Scientist: The target is a CHORD domain-containing protein from Hexapoda, possibly just one domain of it: MPTMVVCYNRGCGQSFDPQNNNEDCVHHPGVPFFHDAYKGWSCCNKKSVDFTEFLNIKGCTRGLHSNEKPPEPEKRKEDSSLTEDARLRQR

The starting binder is a nanobody, numbered sequentially rather than by an antibody scheme: QVQLVESGGGLVQPGGSLRLSCAASGFTISNANLAWFRQAPGKEREGVSWLLPLIGFITYVDSVKDRFTISRHNANNTVYLQMNMLKPEDTAIYYCAAGIYHYSGGTRDATLYWGQGTQVTVSS

Backbone model:
């Protein structure tokens, strides 16, 4: 079984082989925003009111996949079972 | 087969707490786009909380901020919603949802899968 890792480029999420990486990663270099029922991306200002449509907003940038996780936002010091805190502010 | 099964709902007094669980099968939640929705009687279904682990993004609708916490336990393939300081207006059927990307023919599209829901009732 080849070693597959997850792509952490926002909006991609594909599994890829880091030894056979290619430029088929279509992603968003910006950050997501959820504001006034709109869900969108800061890098291209594409947005939707529907969560499924938001998930299907195509990336505005093409490049190589990356397995480097983005920096985790500061979170409430608590739940060891949580992954990230929602305090990733919409501001 | 993708399946989401919610549990943990019930009747609770105002100010109380509940923890909802959503057991997932047919996919691994570690890379999935996860959400909780709710539908109160006579109202449209609304998003409550979102957890998008691949982009490090968690957020909540304003009405539940600081009271609800979405989380997950990847080893058990389970998503949670901890609900504290419950109010009568939180009364609803709560649905777990997962957005899963499917790769077919060079195209990537997300499909949103839903659980059957669990009833939460906040009443004296």

Where does it sit?

Colleague: All structures and binding outcomes here are computed, not measured. The binder's Ala35, Phe37, Trp50, Leu52 and Leu112 surround Phe51 on a target helix, while its Asn33, Tyr101 and Ala110 meet the target's Leu55. CDR2 also covers the target's Arg10, Pro32, Phe34 and Trp41.

Scientist: Take that as the parent sequence, to be replaced whenever a design improves on it. What does N31L/G99I/L112F do?

Colleague: The binder's Asn31 and Gly99 only graze the target's Val6 and Leu55, respectively, while Leu112 rests on target Phe51. The design is predicted to bind far worse. No reliable pose emerges. Extra bulk may crowd the helix, but the three substitutions cannot be separated.

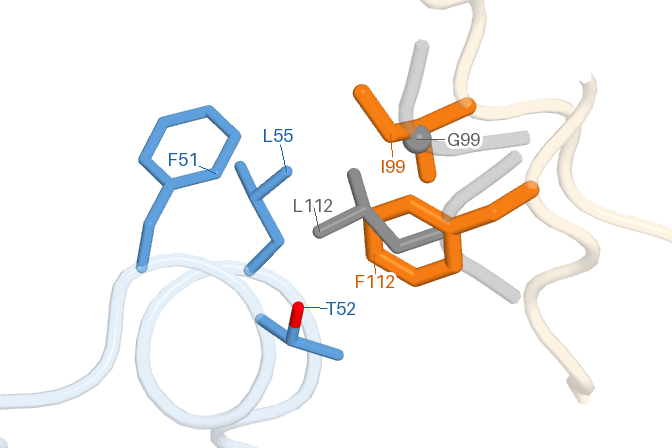
L112F and G99I near target Phe51, Thr52 and Leu55, with old side chains gray, new ones orange and target residues blue. In every panel, a dashed line is a polar contact in that particular model; the discussion ignores those that don't recur across predictions.

Scientist: What about I55L/I58T/G105Q/G106R?

Colleague: Of these binder residues, only Ile55 has steady contacts, with the target's Arg10, Pro32 and Trp41. This is a predicted gain and becomes the parent sequence. Leucine keeps those partners, and the other three still make no lasting contact. The pose moves, bringing binder Arg108 against target Gly11, which may help, though no single substitution can take the credit.

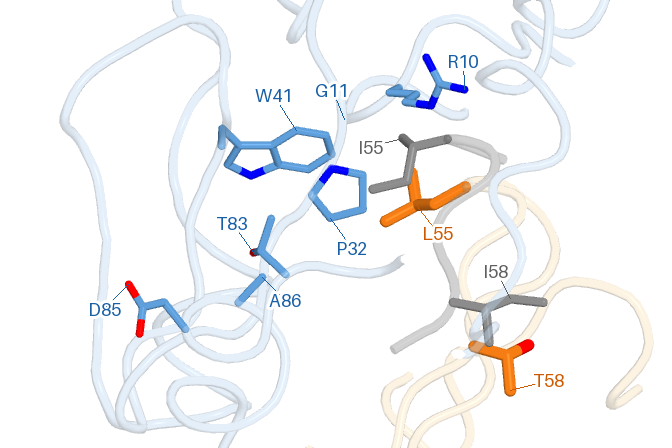
I55L and I58T, with target residues including Arg10, Pro32 and Trp41.

Scientist: And N33D/T59I/Y103L/D109I?

Colleague: Binder Asn33 lies against target Leu55, and Thr59 against target Phe34. In CDR3, Tyr103 hydrogen-bonds to the target's Cys12 backbone and touches its Gln14, while Asp109 brushes its Asn56. The predicted loss is large, with no dependable placement. Removing the tyrosine's hydrogen bond is one possible cause.

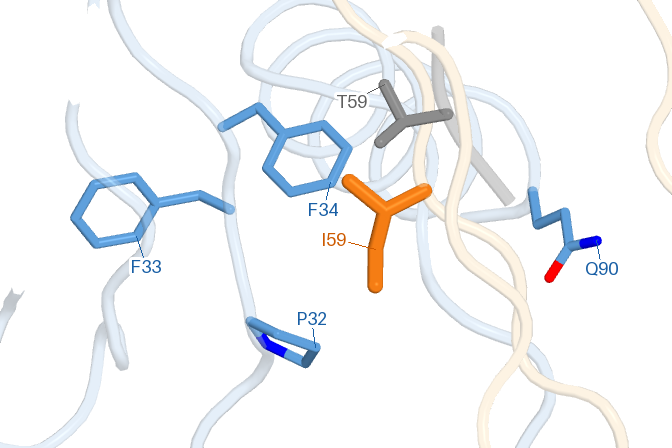
T59I beside target Pro32, Phe33 and Phe34.

Scientist: How does W50I/L54V/F57M/R108W fare?

Colleague: Binder Trp50 spans the target's Phe34, Lys39 and Phe51, Leu54 grazes its Tyr8, and Phe57 covers its Pro32 and Phe34. Binder Arg108 hydrogen-bonds to the target backbone at Gly11 and Cys12. Predicted binding is much worse, and the pose is uncertain. Losing two aromatic side chains around target Phe34 plausibly contributes.

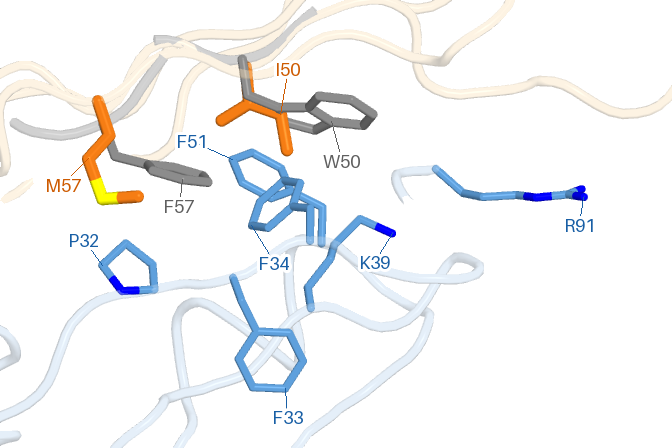
W50I and F57M laid onto the parent's pose, near target Phe34, Lys39 and Phe51.

Scientist: What does G99W do alone?

Colleague: Gly99, in CDR3, scarcely reaches target Leu55. The design is predicted to bind worse. Tryptophan contacts the target's Phe51, Thr52 and Leu55 and hydrogen-bonds to Thr52, but the binder shifts. Despite some new contacts elsewhere, its Asn33, Phe37 and Trp50 lose the target's Leu55, Phe51 and Phe34, respectively. The large ring seems to displace more useful packing than it supplies.

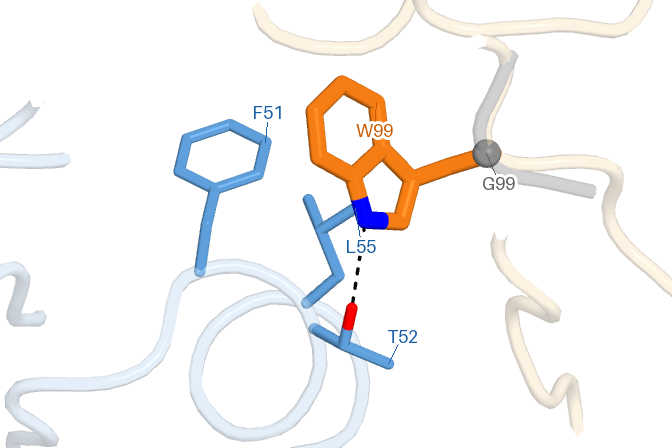
G99W by target Phe51, Thr52 and Leu55, with the old binder laid onto the new pose.

Scientist: What happens with A35L/L52I/Y101F?

Colleague: The binder's Ala35 and Leu52 touch target Phe51, and Tyr101 both contacts target Leu55 and hydrogen-bonds to its backbone. A large predicted loss follows, without a credible pose. Leucine may overfill the space at 35, and phenylalanine lacks tyrosine's hydroxyl, but neither effect is isolated.

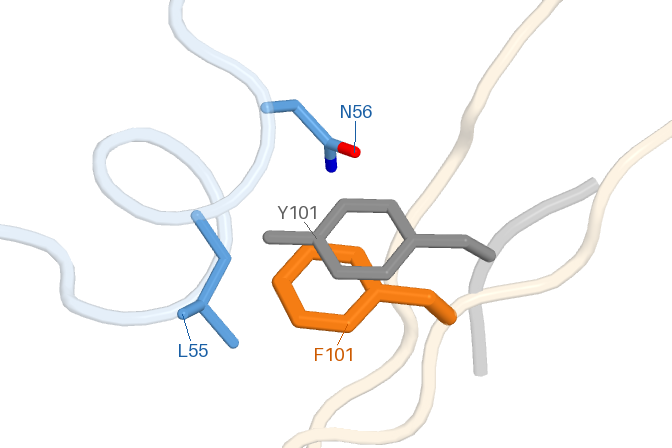
Y101F near target Leu55 and Asn56.

Scientist: And L52M/L54M/G99A?

Colleague: Binder Leu52 sits on target Phe51, while Leu54 and Gly99 skim the target's Tyr8 and Leu55. Predicted binding is about the same, so the parent sequence stays. Met52 adds target Phe34, Met54 settles on target Tyr8, and Ala99 makes only glancing contact. In the shifted pose, the binder's Leu55 backbone hydrogen-bonds to target Arg10. These extra contacts bring no evident benefit.

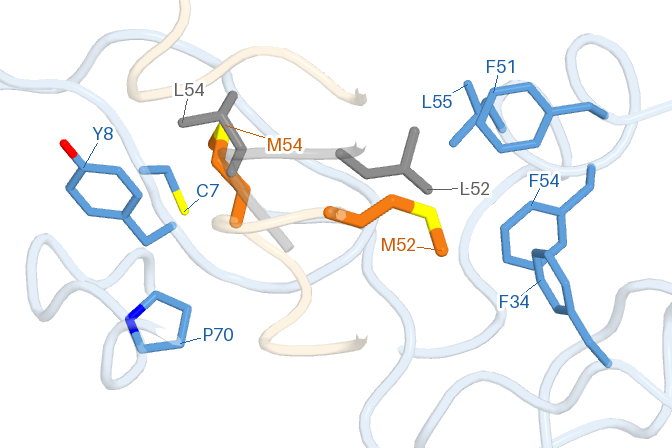
L52M and L54M, with target residues including Tyr8, Phe34 and Phe51.

Scientist: What comes of L54M/G56W/R108K?

Colleague: The binder's Leu54 and Gly56 lightly touch the target's Tyr8 and Glu72, and Arg108 bonds to the target backbone at Gly11 and Cys12. This design is predicted to bind better, and all three substitutions carry forward. Met54 meets target Tyr8, Trp56 lies against the target's Tyr8, Lys69 and Pro70, and Lys108 keeps the backbone bonds. Binder Leu55 also gains a backbone hydrogen bond to target Arg10. The broad tryptophan ring may help by covering surface that glycine cannot, though this design alone cannot show that.

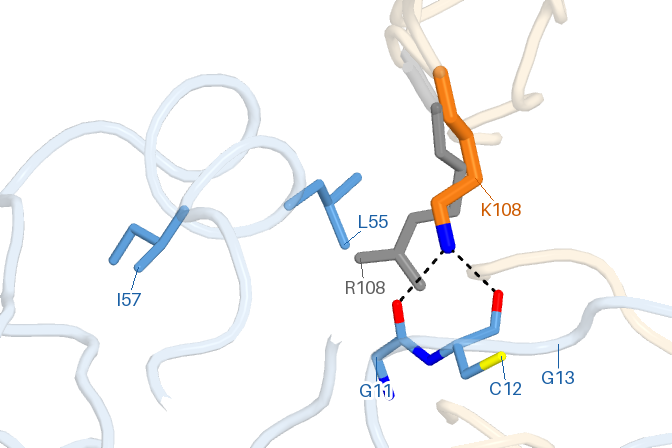
R108K near target Gly11, Cys12 and Gly13.

Scientist: How about W56F/F57L/A110Q?

Colleague: Binder Trp56 covers that Tyr8 patch, and Phe57 the target's Pro32 and Phe34. Binder Ala110 touches target Leu55, and its backbone hydrogen-bonds to target Asn56. The design is predicted to bind far worse and has no trustworthy pose. Smaller CDR2 side chains may give up packing, while glutamine may not fit beside the helix.

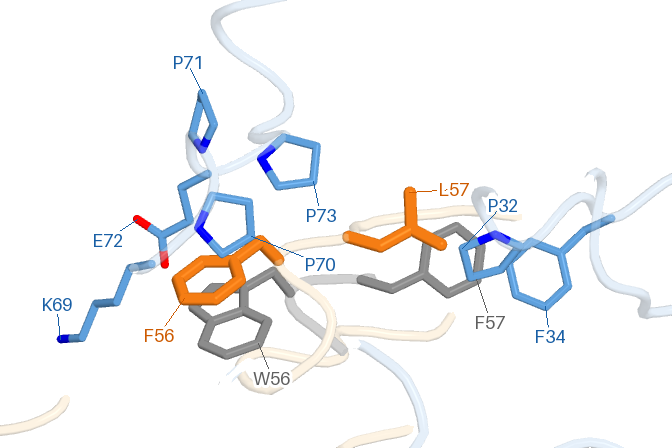
W56F and F57L, with target Pro32, Phe34, Lys69 and Pro70.

Scientist: What does the reversion W56G show?

Colleague: It removes the binder's ring from the target's Tyr8, Lys69 and Pro70, and the result is a predicted loss. Glycine only brushes the target's Pro70, Pro71 and Pro73. Because nothing else changes, this supports a contribution from tryptophan itself, probably through burying that surface.

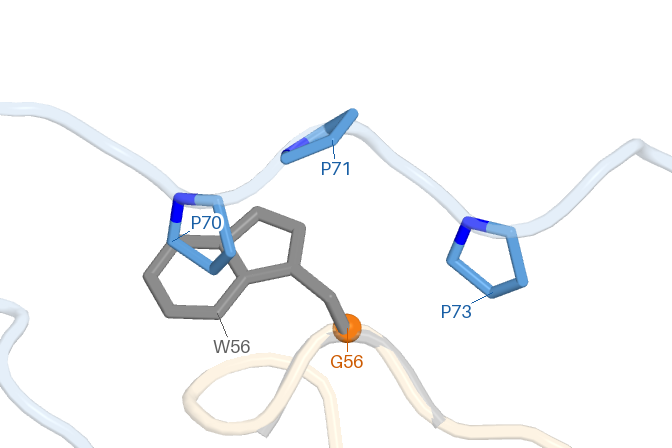
W56G near target Pro70, Pro71 and Pro73, with the old binder laid onto the new pose.

Scientist: And the reversion K108R?

Colleague: Binder Lys108 hydrogen-bonds to the backbone of target Gly11 and Cys12. Predicted binding is essentially unchanged, and lysine stays. Arginine makes the same bonds and leans on Gly11 in a shifted pose. Either long, positive side chain seems able to donate to those carbonyls.

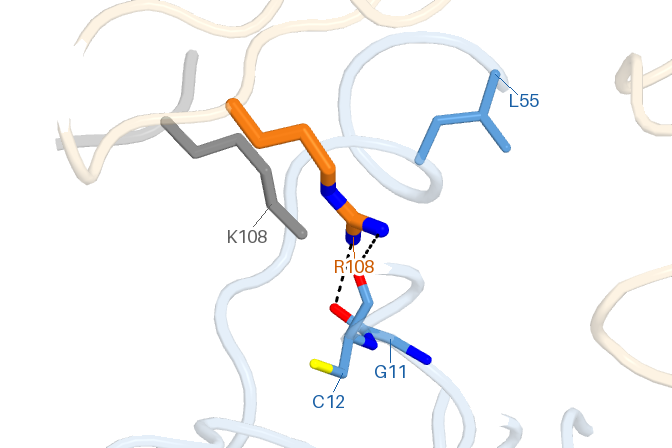
K108R beside target Gly11 and Cys12.

Scientist: What about W56P/Q105G/D109K?

Colleague: Binder Trp56 occupies the target's Tyr8 patch, Gln105 has no steady partner, and Asp109 grazes target Asn56. The predicted loss is large, with no settled pose. Proline removes the aromatic surface and may distort CDR2, though the charge reversal or new glycine could also matter.

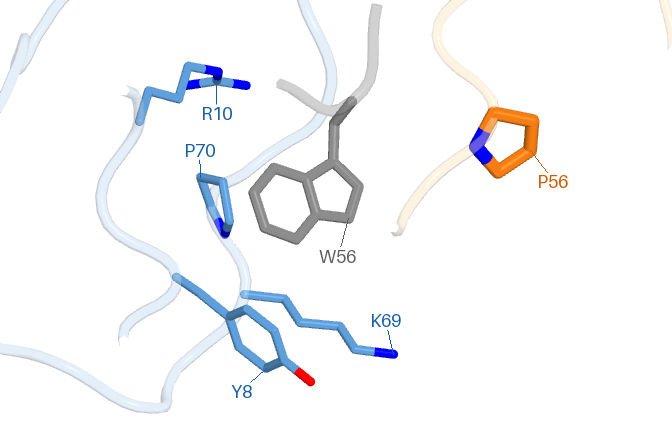
W56P laid onto the parent's pose, near target Tyr8, Arg10, Lys69 and Pro70.

Scientist: How does M54L/L55F/W56G/T111I compare?

Colleague: The binder's Met54 and Trp56 share target Tyr8, its Leu55 nestles among the target's Arg10, Pro32, Trp41 and Phe54, and its Thr111 makes no stable contact. This is predicted to bind worse. The pose shifts, and Phe55 keeps leucine's partners, but Leu54 and Gly56 hardly reach the target and Ile111 adds no contact. Losing tryptophan is a likely cause, given W56G alone.

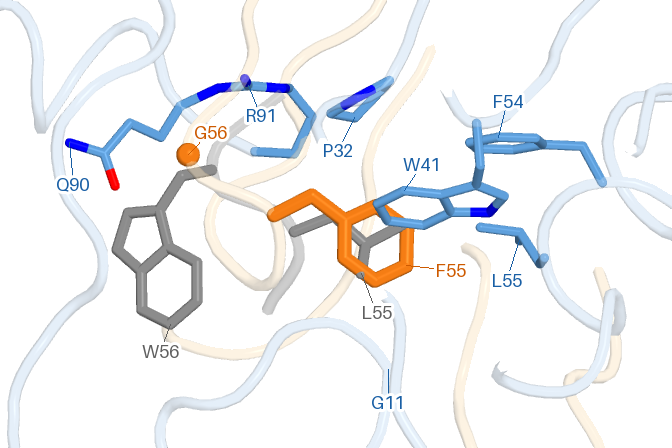
L55F and W56G, with target residues including Pro32, Trp41 and Phe54.

Scientist: And L55A/Y103R/T107S/A110G?

Colleague: Binder Leu55 fills that site by target Trp41, and Ala110 meets the target's Leu55 and Asn56. The binder's Tyr103 and Thr107 lack steady contacts in this parent sequence. Predicted binding falls sharply, leaving no reliable pose. Trimming positions 55 and 110 probably removes nonpolar packing in two places.

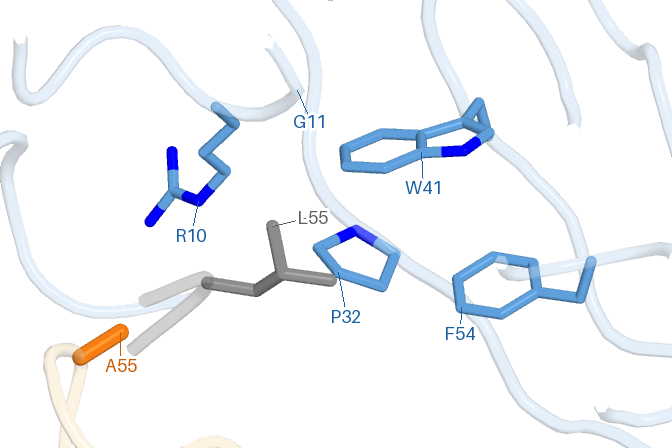
L55A laid onto the parent's pose, among target Arg10, Pro32, Trp41 and Phe54.

Scientist: What does N33E do?

Colleague: Asn33, in CDR1, rests on target Leu55. The substitution gives a predicted gain and joins the parent sequence. Glutamate keeps that contact while the pose shifts. Binder Trp56 gains packing and a backbone hydrogen bond with target Arg10, Tyr103 reaches target Gly13, and Tyr101 loses its packing and bond to target Leu55. Glu33 shows no salt bridge, so the benefit may come from repositioning by a longer side chain. The earlier aspartate came with other substitutions, which prevents a clean comparison.

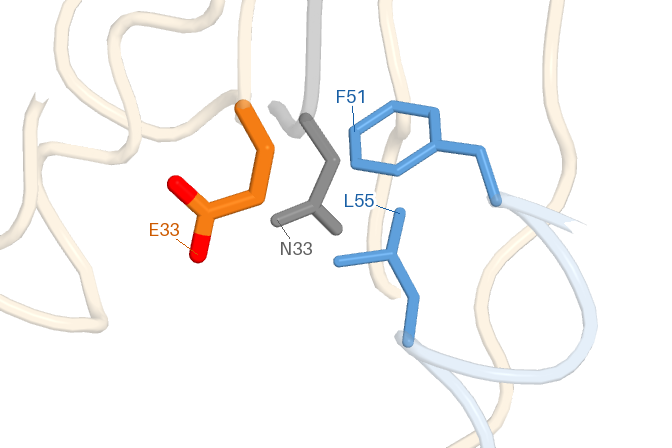
N33E beside target Phe51 and Leu55.

Scientist: What happens with L52Y/T58R/T107K/L112Y?

Colleague: The binder's Leu52 and Leu112 flank target Phe51, Thr58 skims target Arg91, and the Thr107 backbone hydrogen-bonds to target Gln14. The design is predicted to bind much worse and cannot be placed with confidence. Two tyrosines may be too bulky and polar for the space around Phe51.

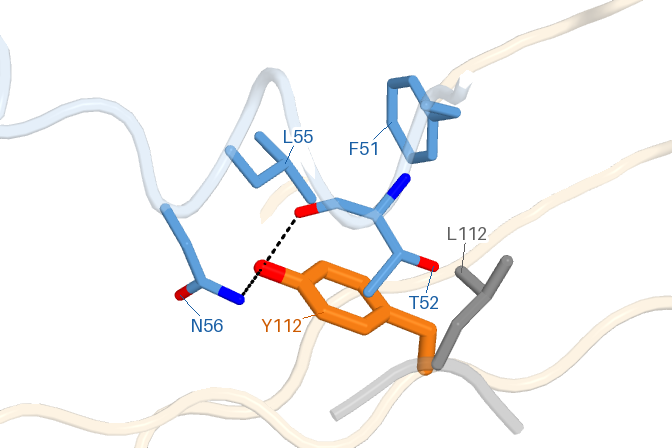
L112Y near target Phe51, Thr52, Leu55 and Asn56.

Scientist: And L55V/Y101N/R106F/A110M?

Colleague: Binder Leu55 sits by target Trp41, Tyr101 now only grazes target Leu55, Arg106 forms a salt bridge with target Asp24, and Ala110 lies against the helix. This brings a large predicted loss and no convincing pose. The missing salt bridge, shorter valine or bulkier methionine could each contribute.

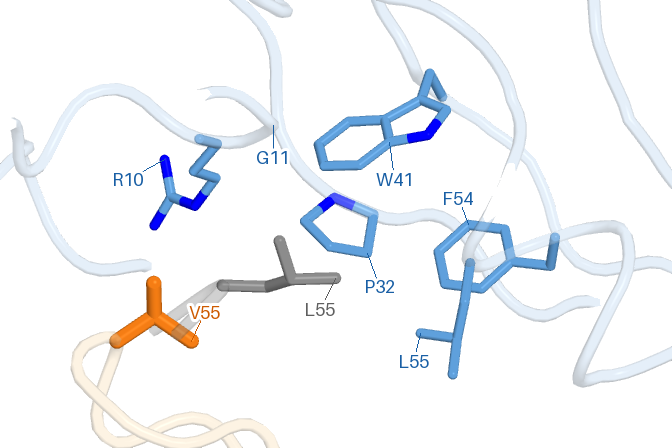
L55V laid onto the parent's pose, among target Arg10, Pro32, Trp41 and Phe54.

Scientist: Which design is best overall?

Colleague: The one carrying N33E/L54M/I55L/G56W/I58T/G105Q/G106R/R108K. It has a confidently modelled interface and is predicted to bind far better than the start. Its sequence is: QVQLVESGGGLVQPGGSLRLSCAASGFTISNAELAWFRQAPGKEREGVSWLLPMLWFTTYVDSVKDRFTISRHNANNTVYLQMNMLKPEDTAIYYCAAGIYHYSQRTKDATLYWGQGTQVTVSS

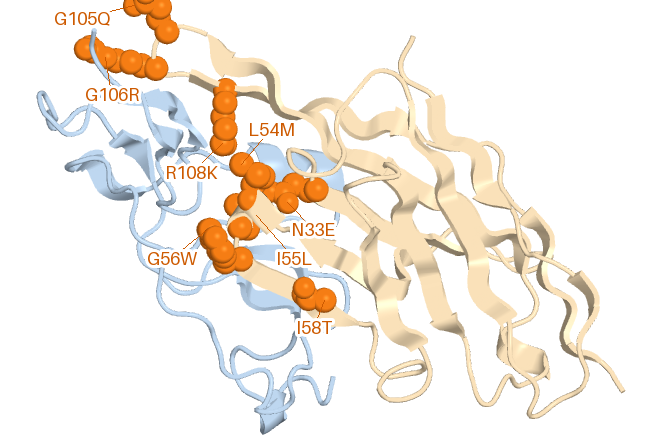
The final complex, with the target pale blue, the binder pale orange and side chains that differ from the start as orange spheres.

Scientist: So what does this target want from a binder?

Colleague: The predictions favor a close-fitting hydrophobic cradle for target Phe51, made of the binder's Ala35, Phe37, Trp50, Leu52 and Leu112, with Glu33 and a small Ala110 against target Leu55. In CDR2, they favor a leucine at 55 by target Trp41, an aromatic residue at 57 over the target's Pro32 and Phe34, and tryptophan at 56 across its Tyr8, Arg10, Lys69 and Pro70. CDR3 supplies polar contacts, with lysine or arginine at 108 for the target backbone near Gly11, and Arg106 for target Asp24. Only Trp56 and Glu33 have their predicted gains isolated by single substitutions.

The predictions argue against tryptophan at binder position 99 and glycine at 56. Less certainly, since those substitutions come in groups, they also discourage enlarging the residues facing the helix or shrinking the hydrophobic side chains of CDR2.